# Replacements in a minibinder against UniProt A7UA95

Target sequence, from the protein with UniProt accession A7UA95: ASLSLLSISDLVPDLQFIFFWMSNAIEILYFIQQKSPAYMQTIELMDDKAGSKESLLSATISANEEAMTILEEVIMYTFQQCVYYITKTLYVVLPGLLDCNPFGTEPSSEQCRRAAGVCVCAVCVMPEAVRRVVSVFQTTSDLLQQYQVHSEIQSQMFAYLFFFTNVSLFNQLIDKGPARGWFQRSRVLQIQASVKILLDWAKGAGHNHLAQKFFAKFCSTVTILASPPQQLSQMSWKALCAEHPSLKPVQLHRILTQYQLMAELGPLPIWQPSSEDEAYIYRTVDLLESFENH

Starting minibinder sequence: SKVRITIEVEGPPEVAEILAEVIRWLAEEAGAEEVEVRVEDGRVTITITGLSEEFAKYLLELIKRLAEKYGVKVTYEIEEL

The predicted pose of the binder on its target:
């Protein structure tokens, strides 16, 4: 039987319904917020002979707060459902970034040229695996724009998608990288090129700052692994921590250990952890990241 | 395959009436042909006509989640038109 890969396009009808309801709830919330001041002002102008004005005002405030609370819950629920469906797709397609060759001339080069508008050459390709990831981000962007979702909500959604991408790729690289050969230098350079395609998408879509913030751990990892040995071996542990603050001591230690092995720099430690960090470089409980981070 | 949904909400009046307003707005934005809200004997009854069955089921699932969170009881009937 042929392999069937999950595609974001299969989820578009469901996502359209969820985005529609989210956008509607936002519009109702805005309507209530606009009408509440005018209604309260009408109450304040009433003749308060029996003291009913204070009671009506209090009831109106309470009713508006309850309505806004309900609408905020609807918005949060629909947002979580969107993220759930999108990240299910993203989870399936992200591992392909670690195994693809963006420098190749395979049939996917033609697809990359058409999807990304890049010319066909050995260094300007978008493999099918990268195209699938970019397609998830692009489709999400298109749906958010189609339903005119508020820009703050759009930013929160992409922040989470970059966070999810970061955790998924980092954990797989750390956990499976030795067995899969993902720490080999030629593979790291391919991964770096694939990540650059996604980062270029983020920049062109106006989400560069979100990618810089929430995709930092994986990008730092790839930057370190792609560094020339002469440059990296001359950097102190303290300097590396300062350049890559997203990496925990155990994570940096593991990355440098793999780098030293693959670059054949011998068995002697090159990077000496600070005395403060030395207690933490073997804390394996901190090695992998959680998808439940806020 | 359009349907009519009749939703009854029992609970604190302030919450039930606000939930009804949210339901009305959501149904109208979804293209409902008619939305009627009645308050009778301490109950709020919402009748929504003209939604597709698929949208109606999605709306009901959202309403059930909100009702459970805010301590109101919701029952409903779906009728094909």

All structures and binding outcomes here are computed predictions, not experimental measurements.

## Trial 1: W25Y+F55M

The W25Y+F55M variant is predicted to bind as poorly as the starting design, which remains the incumbent. Neither has a reliable placement on the target, so there are no contacts by which to judge the smaller ring in binder helix 1 or the flexible methionine in helix 2.

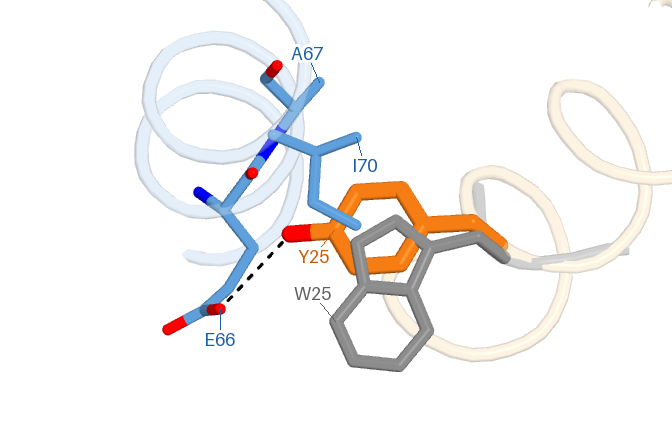
W25Y with target Glu66, Ala67 and Ile70, the earlier binder overlaid on the new pose (old side chain gray, new orange, target residues blue). Dashes in these pictures mark polar contacts in a single prediction; the description keeps to bonds found in a majority of the models.

## Trial 2: F55L

Status of F55L: predicted affinity greatly improved over the incumbent. The binder now has a defined position, with Leu55 of its helix 2 against target Phe17, Phe20 and Trp21. Leucine keeps the hydrophobicity of phenylalanine with less bulk, and probably fits more easily among these three rings. This variant becomes the incumbent.

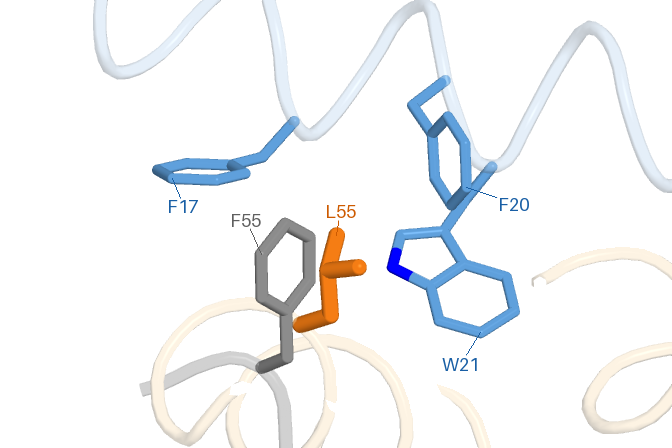
F55L with target Phe17, Phe20 and Trp21.

## Trial 3: E54L+L55M

Change: E54L+L55M. Predicted effect on the binder's hold on the target: much looser. In the incumbent, Glu54 lies against target Phe17, while Leu55 meets all three rings of the aromatic patch. Removing the charge and exchanging the branched leucine for methionine leaves no dependable placement. Either replacement could be responsible, and neither is kept.

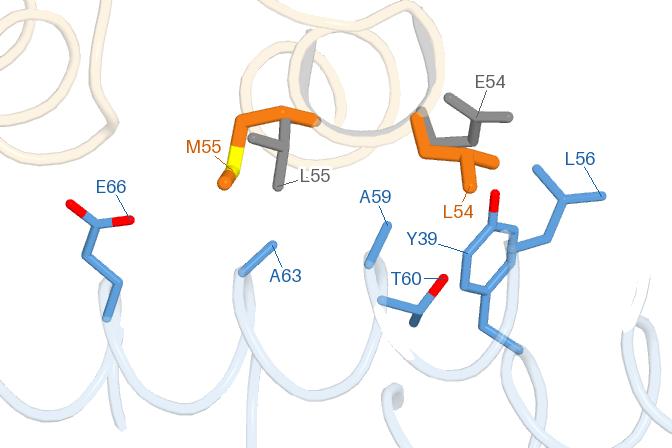
E54L+L55M with target Tyr39, Leu56, Ala59, Thr60, Ala63 and Glu66, the earlier binder overlaid on the new pose.

## Trial 4: E29T+E54M

The E29T+E54M variant is expected to lose much of its affinity and is dropped. Binder Glu29, in helix 1, had rested against target Asn24 and Ile28, and binder Glu54 against target Phe17; the variant has no clear binding position. Short, β-branched threonine may reach less far and suit the helix less well, but its effect cannot be separated from that of E54M.

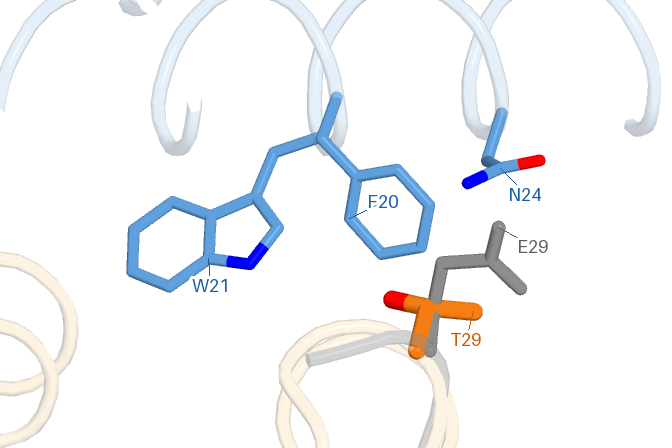
E29T with target Phe20, Trp21 and Asn24, the earlier binder overlaid on the new pose.

## Trial 5: E29R+L55M

Status of E29R+L55M: predicted affinity probably diminished versus the incumbent, which stays. Binder Arg29 keeps the glutamate's contacts, adds a hydrogen bond to target Asn24 and reaches target Glu27. Binder Met55 retains target Phe20 and Trp21 but gives up Phe17, which binder Tyr58 now touches. Binder Leu51 also leaves target Trp21. Poorer packing around the aromatic patch may outweigh the new hydrogen bond.

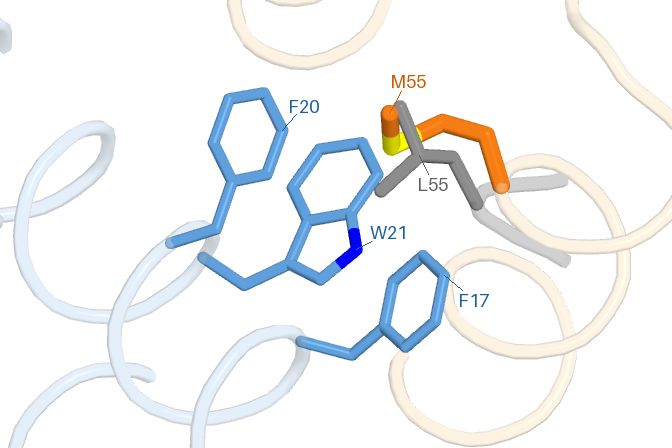
L55M with target Phe17, Phe20 and Trp21.

## Trial 6: I18F+L55M

Change: I18F+L55M. Modelled effect on the binder's hold: far looser. The incumbent's Ile18, in helix 1, sits against target Glu66 and Ala67, whereas the variant cannot be placed with confidence. A phenyl ring may be too bulky there, although the binder also loses Leu55 at the aromatic patch. Both replacements are discarded.

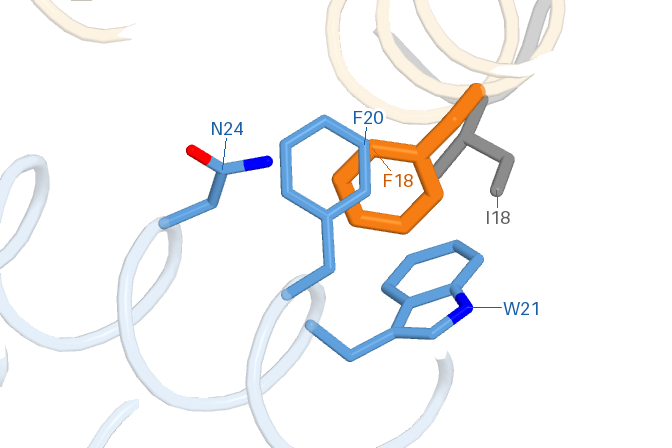
I18F with target Phe20, Trp21 and Asn24, the earlier binder overlaid on the new pose.

## Trial 7: I18L+L55M

The I18L+L55M variant is predicted to lose a great deal of affinity, so the incumbent stands. Leucine matches isoleucine in size, yet the binding position again becomes uncertain. Bulk at binder position 18 therefore cannot explain both results. The shared L55M is a suspect, as is the loss of isoleucine's particular shape.

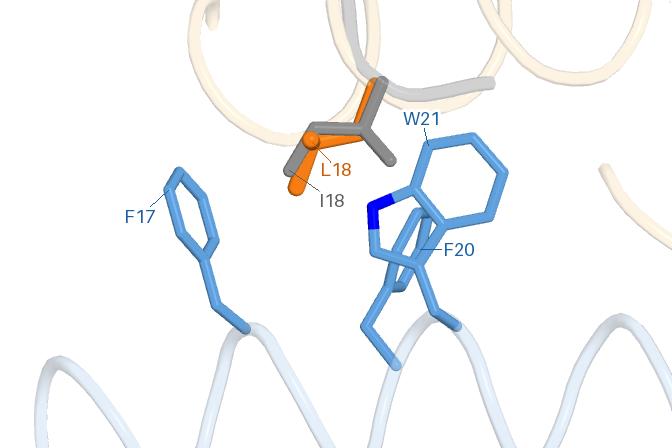
I18L with target Phe17, Phe20 and Trp21, the earlier binder overlaid on the new pose.

## Trial 8: E54R+R65Y

Status of E54R+R65Y: computed affinity greatly improved over the incumbent. Binder Arg54 keeps the contact with target Phe17 and forms a salt bridge with target Asp14, which the former glutamate may have repelled. Further along helix 2, binder Arg65 had touched target Tyr77; Tyr65 lies against both Tyr77 and Glu73 of the target and hydrogen-bonds to the latter.

Each replacement thus gives a target carboxylate a partner, and either or both may account for the gain, which comes despite binder Leu51 parting from target Trp21. Both carry forward.

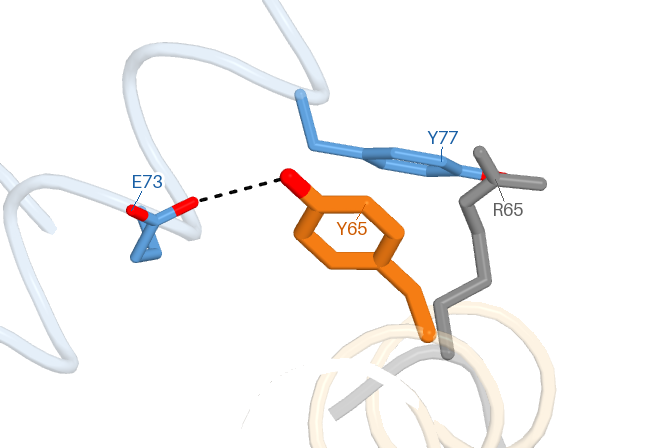
R65Y with target Glu73 and Tyr77.

## Trial 9: R54E+L55F+L62I

Change: R54E+L55F+L62I. Predicted effect on the binder's hold: much looser, and the incumbent stays. Binder Glu54 still touches target Phe17, but the salt bridge to target Asp14 is gone. Binder Leu55 had by now met only target Phe20 and Trp21; Phe55 meets target Phe17 and Phe20, with a backbone hydrogen bond to Trp21.

Binder Ile62 adds target Thr78 to the leucine's partners Trp21, Val74 and Tyr77, while binder Leu19 and Leu51 gain target Ile70 and Trp21, respectively. Given these added contacts, the charge reversal is a likely cause of the loss, perhaps together with phenylalanine's bulk.

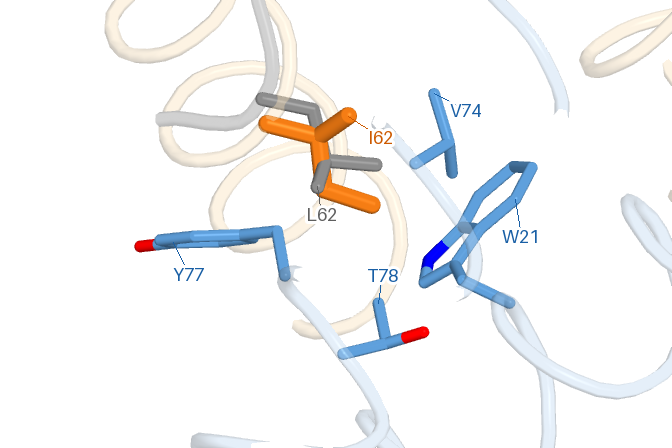
L62I with target Trp21, Val74, Tyr77 and Thr78.

## Trial 10: E14K+L26Y+E61W+L62W+Y65W

This variant is expected to lose affinity heavily and is set aside. In the incumbent, Leu26 fits against target Ala25 and Ile28, Leu62 against target Trp21, Val74 and Tyr77, and Tyr65 bonds to target Glu73. Binder Glu14 and Glu61 only graze the target. The variant has no credible placement. Large rings may overfill the leucine sites, though five simultaneous replacements obscure the cause.

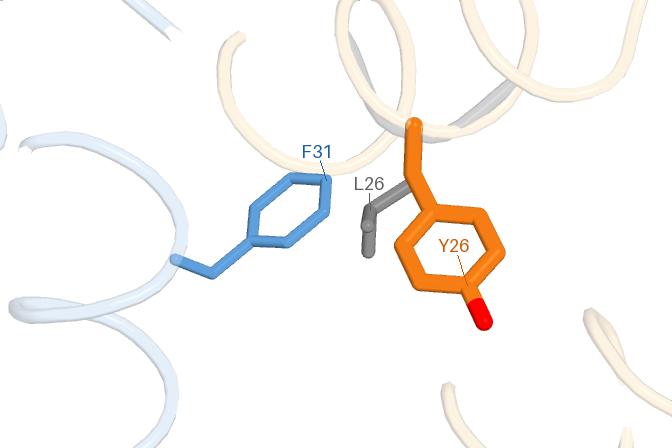
L26Y with target Phe31, the earlier binder overlaid on the new pose.

## Trial 11: L26F+A30Y+L55V+Y65H+Y70T

Status of these replacements: predicted affinity sharply diminished versus the incumbent, with no well-defined complex. Binder Ala30 had sat against target Phe20 and Trp21, where tyrosine may lack room, and L26F adds bulk where leucine met target Ala25 and Ile28. The other replacements shrink interface side chains, including binder Tyr70, which had covered target Ile70 and Glu73. Crowding and lost contact are both plausible, and nothing carries forward.

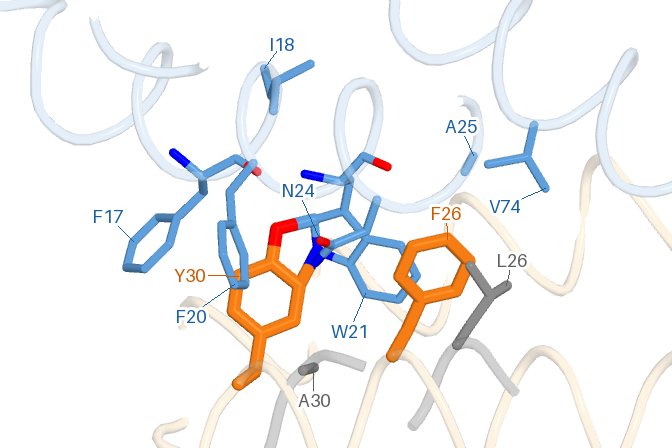
L26F+A30Y with target Phe17, Ile18, Phe20, Trp21, Asn24, Ala25 and Val74.

## Trial 12: R54E+L55M+Y65L

Change: R54E+L55M+Y65L. Computed effect on the binder's hold: far looser. The variant lacks the arginine that paired with target Asp14 and the hydroxyl that bonded to target Glu73, and its placement is unreliable. This is consistent with those polar contacts mattering, although L55M may contribute. The incumbent is unchanged.

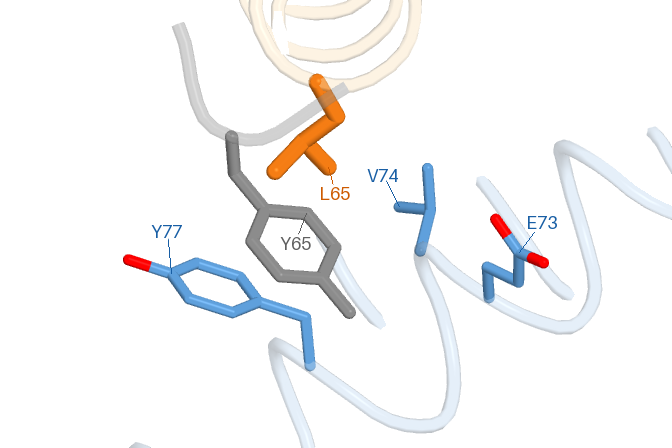
Y65L with target Glu73, Val74 and Tyr77.

## Trial 13: E21Q+L55M+E61T+L62I+L81K

This variant is predicted to gain a little affinity and becomes the incumbent. Binder Met55 reaches target Phe17 as well as Phe20 and Trp21, with a backbone hydrogen bond to Trp21. Binder Thr61 rests on target Tyr77, which the glutamate only brushed, and binder Ile62 again adds target Thr78. Binder Gln21 and Lys81, like their predecessors, make no lasting contact.

Elsewhere, binder Leu19 and Leu51 meet target Ile70 and Trp21, respectively, and binder Leu26 gains a backbone hydrogen bond to target Asn24. Broader packing may explain the small gain, but no single replacement can be credited. The value of methionine at binder position 55 appears to depend on the surrounding sequence.

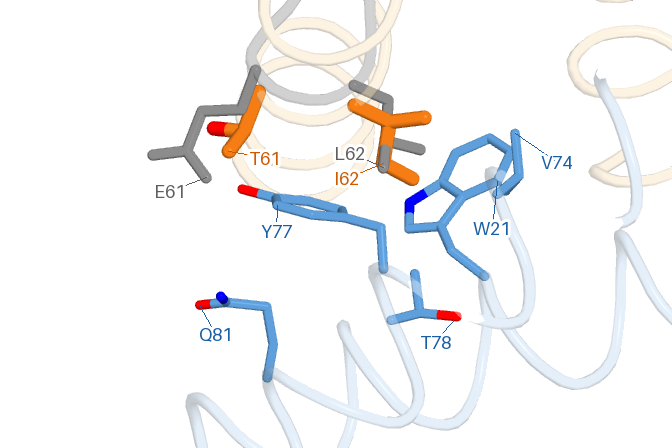
E61T+L62I with target Trp21, Val74, Tyr77, Thr78 and Gln81.

## Trial 14: E10K+R43E+E53K+T61Q

Status of E10K+R43E+E53K+T61Q: predicted affinity slightly improved over the incumbent, and all four are kept. Binder positions 10 (strand 1), 43 (strand 3) and 53 (helix 2) have no persistent target contact before or after their charge reversals. Binder Gln61 only skims target Tyr77, where threonine had rested. The contacts do not explain the gain.

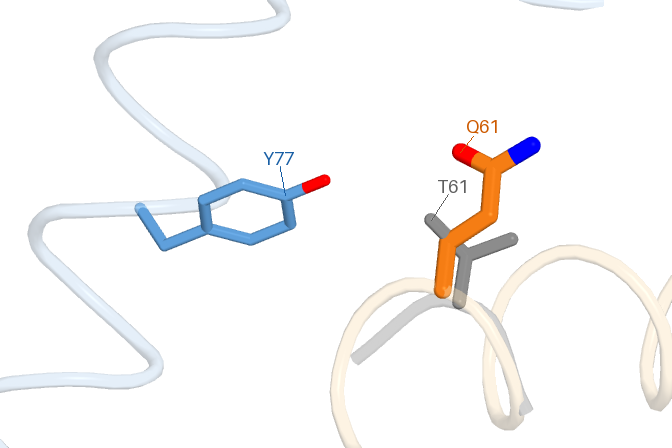
T61Q with target Tyr77.

## The resulting design and what the target favors

The best design comes from trial 14 and is predicted to bind far better than the start. It carries E10K+E21Q+R43E+E53K+E54R+F55M+E61Q+L62I+R65Y+L81K.

Final sequence: SKVRITIEVKGPPEVAEILAQVIRWLAEEAGAEEVEVRVEDGEVTITITGLSKRMAKYLLQIIKYLAEKYGVKVTYEIEEK

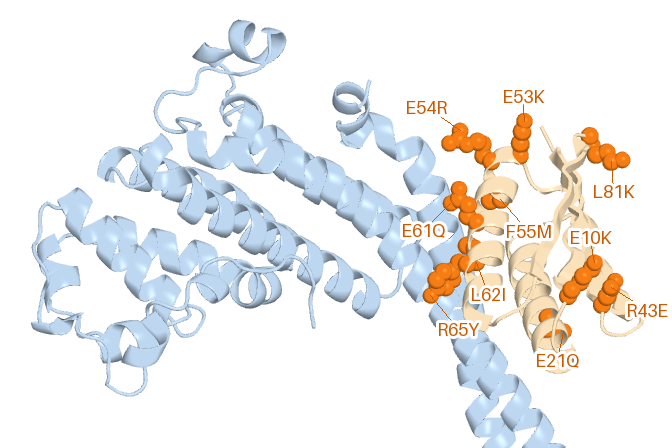
The whole final complex, with the target pale blue, the binder pale orange and side chains that differ from the start as orange spheres.

The predictions favor two binder helices covering a hydrophobic, helical target surface. The target's Phe17, Phe20 and Trp21 prefer a nonaromatic hydrophobic side chain at binder position 55: leucine gives the only isolated gain, while methionine works in the final setting. Binder Leu26, Ala30, Leu51, Leu59 and Ile62 complete the packing around target Trp21. Binder Ile18, Leu19, Val22, Trp25, Leu66 and Tyr70 cover the region around target Ala67, Ile70, Leu71 and Val74.

They also favor partners for the target's acidic residues. Target Asp14 takes a salt bridge from binder Arg54 and a hydrogen bond from binder Tyr58, and target Glu73 takes the same pair from binder Lys69 and Tyr65.

The predictions disfavor glutamate at binder position 54, phenylalanine at 55, large rings at 26, 30 or 62, and the loss of binder Ile18, Glu29 or Tyr65. Apart from phenylalanine at 55, these cautions rest on combined replacements and remain inferences.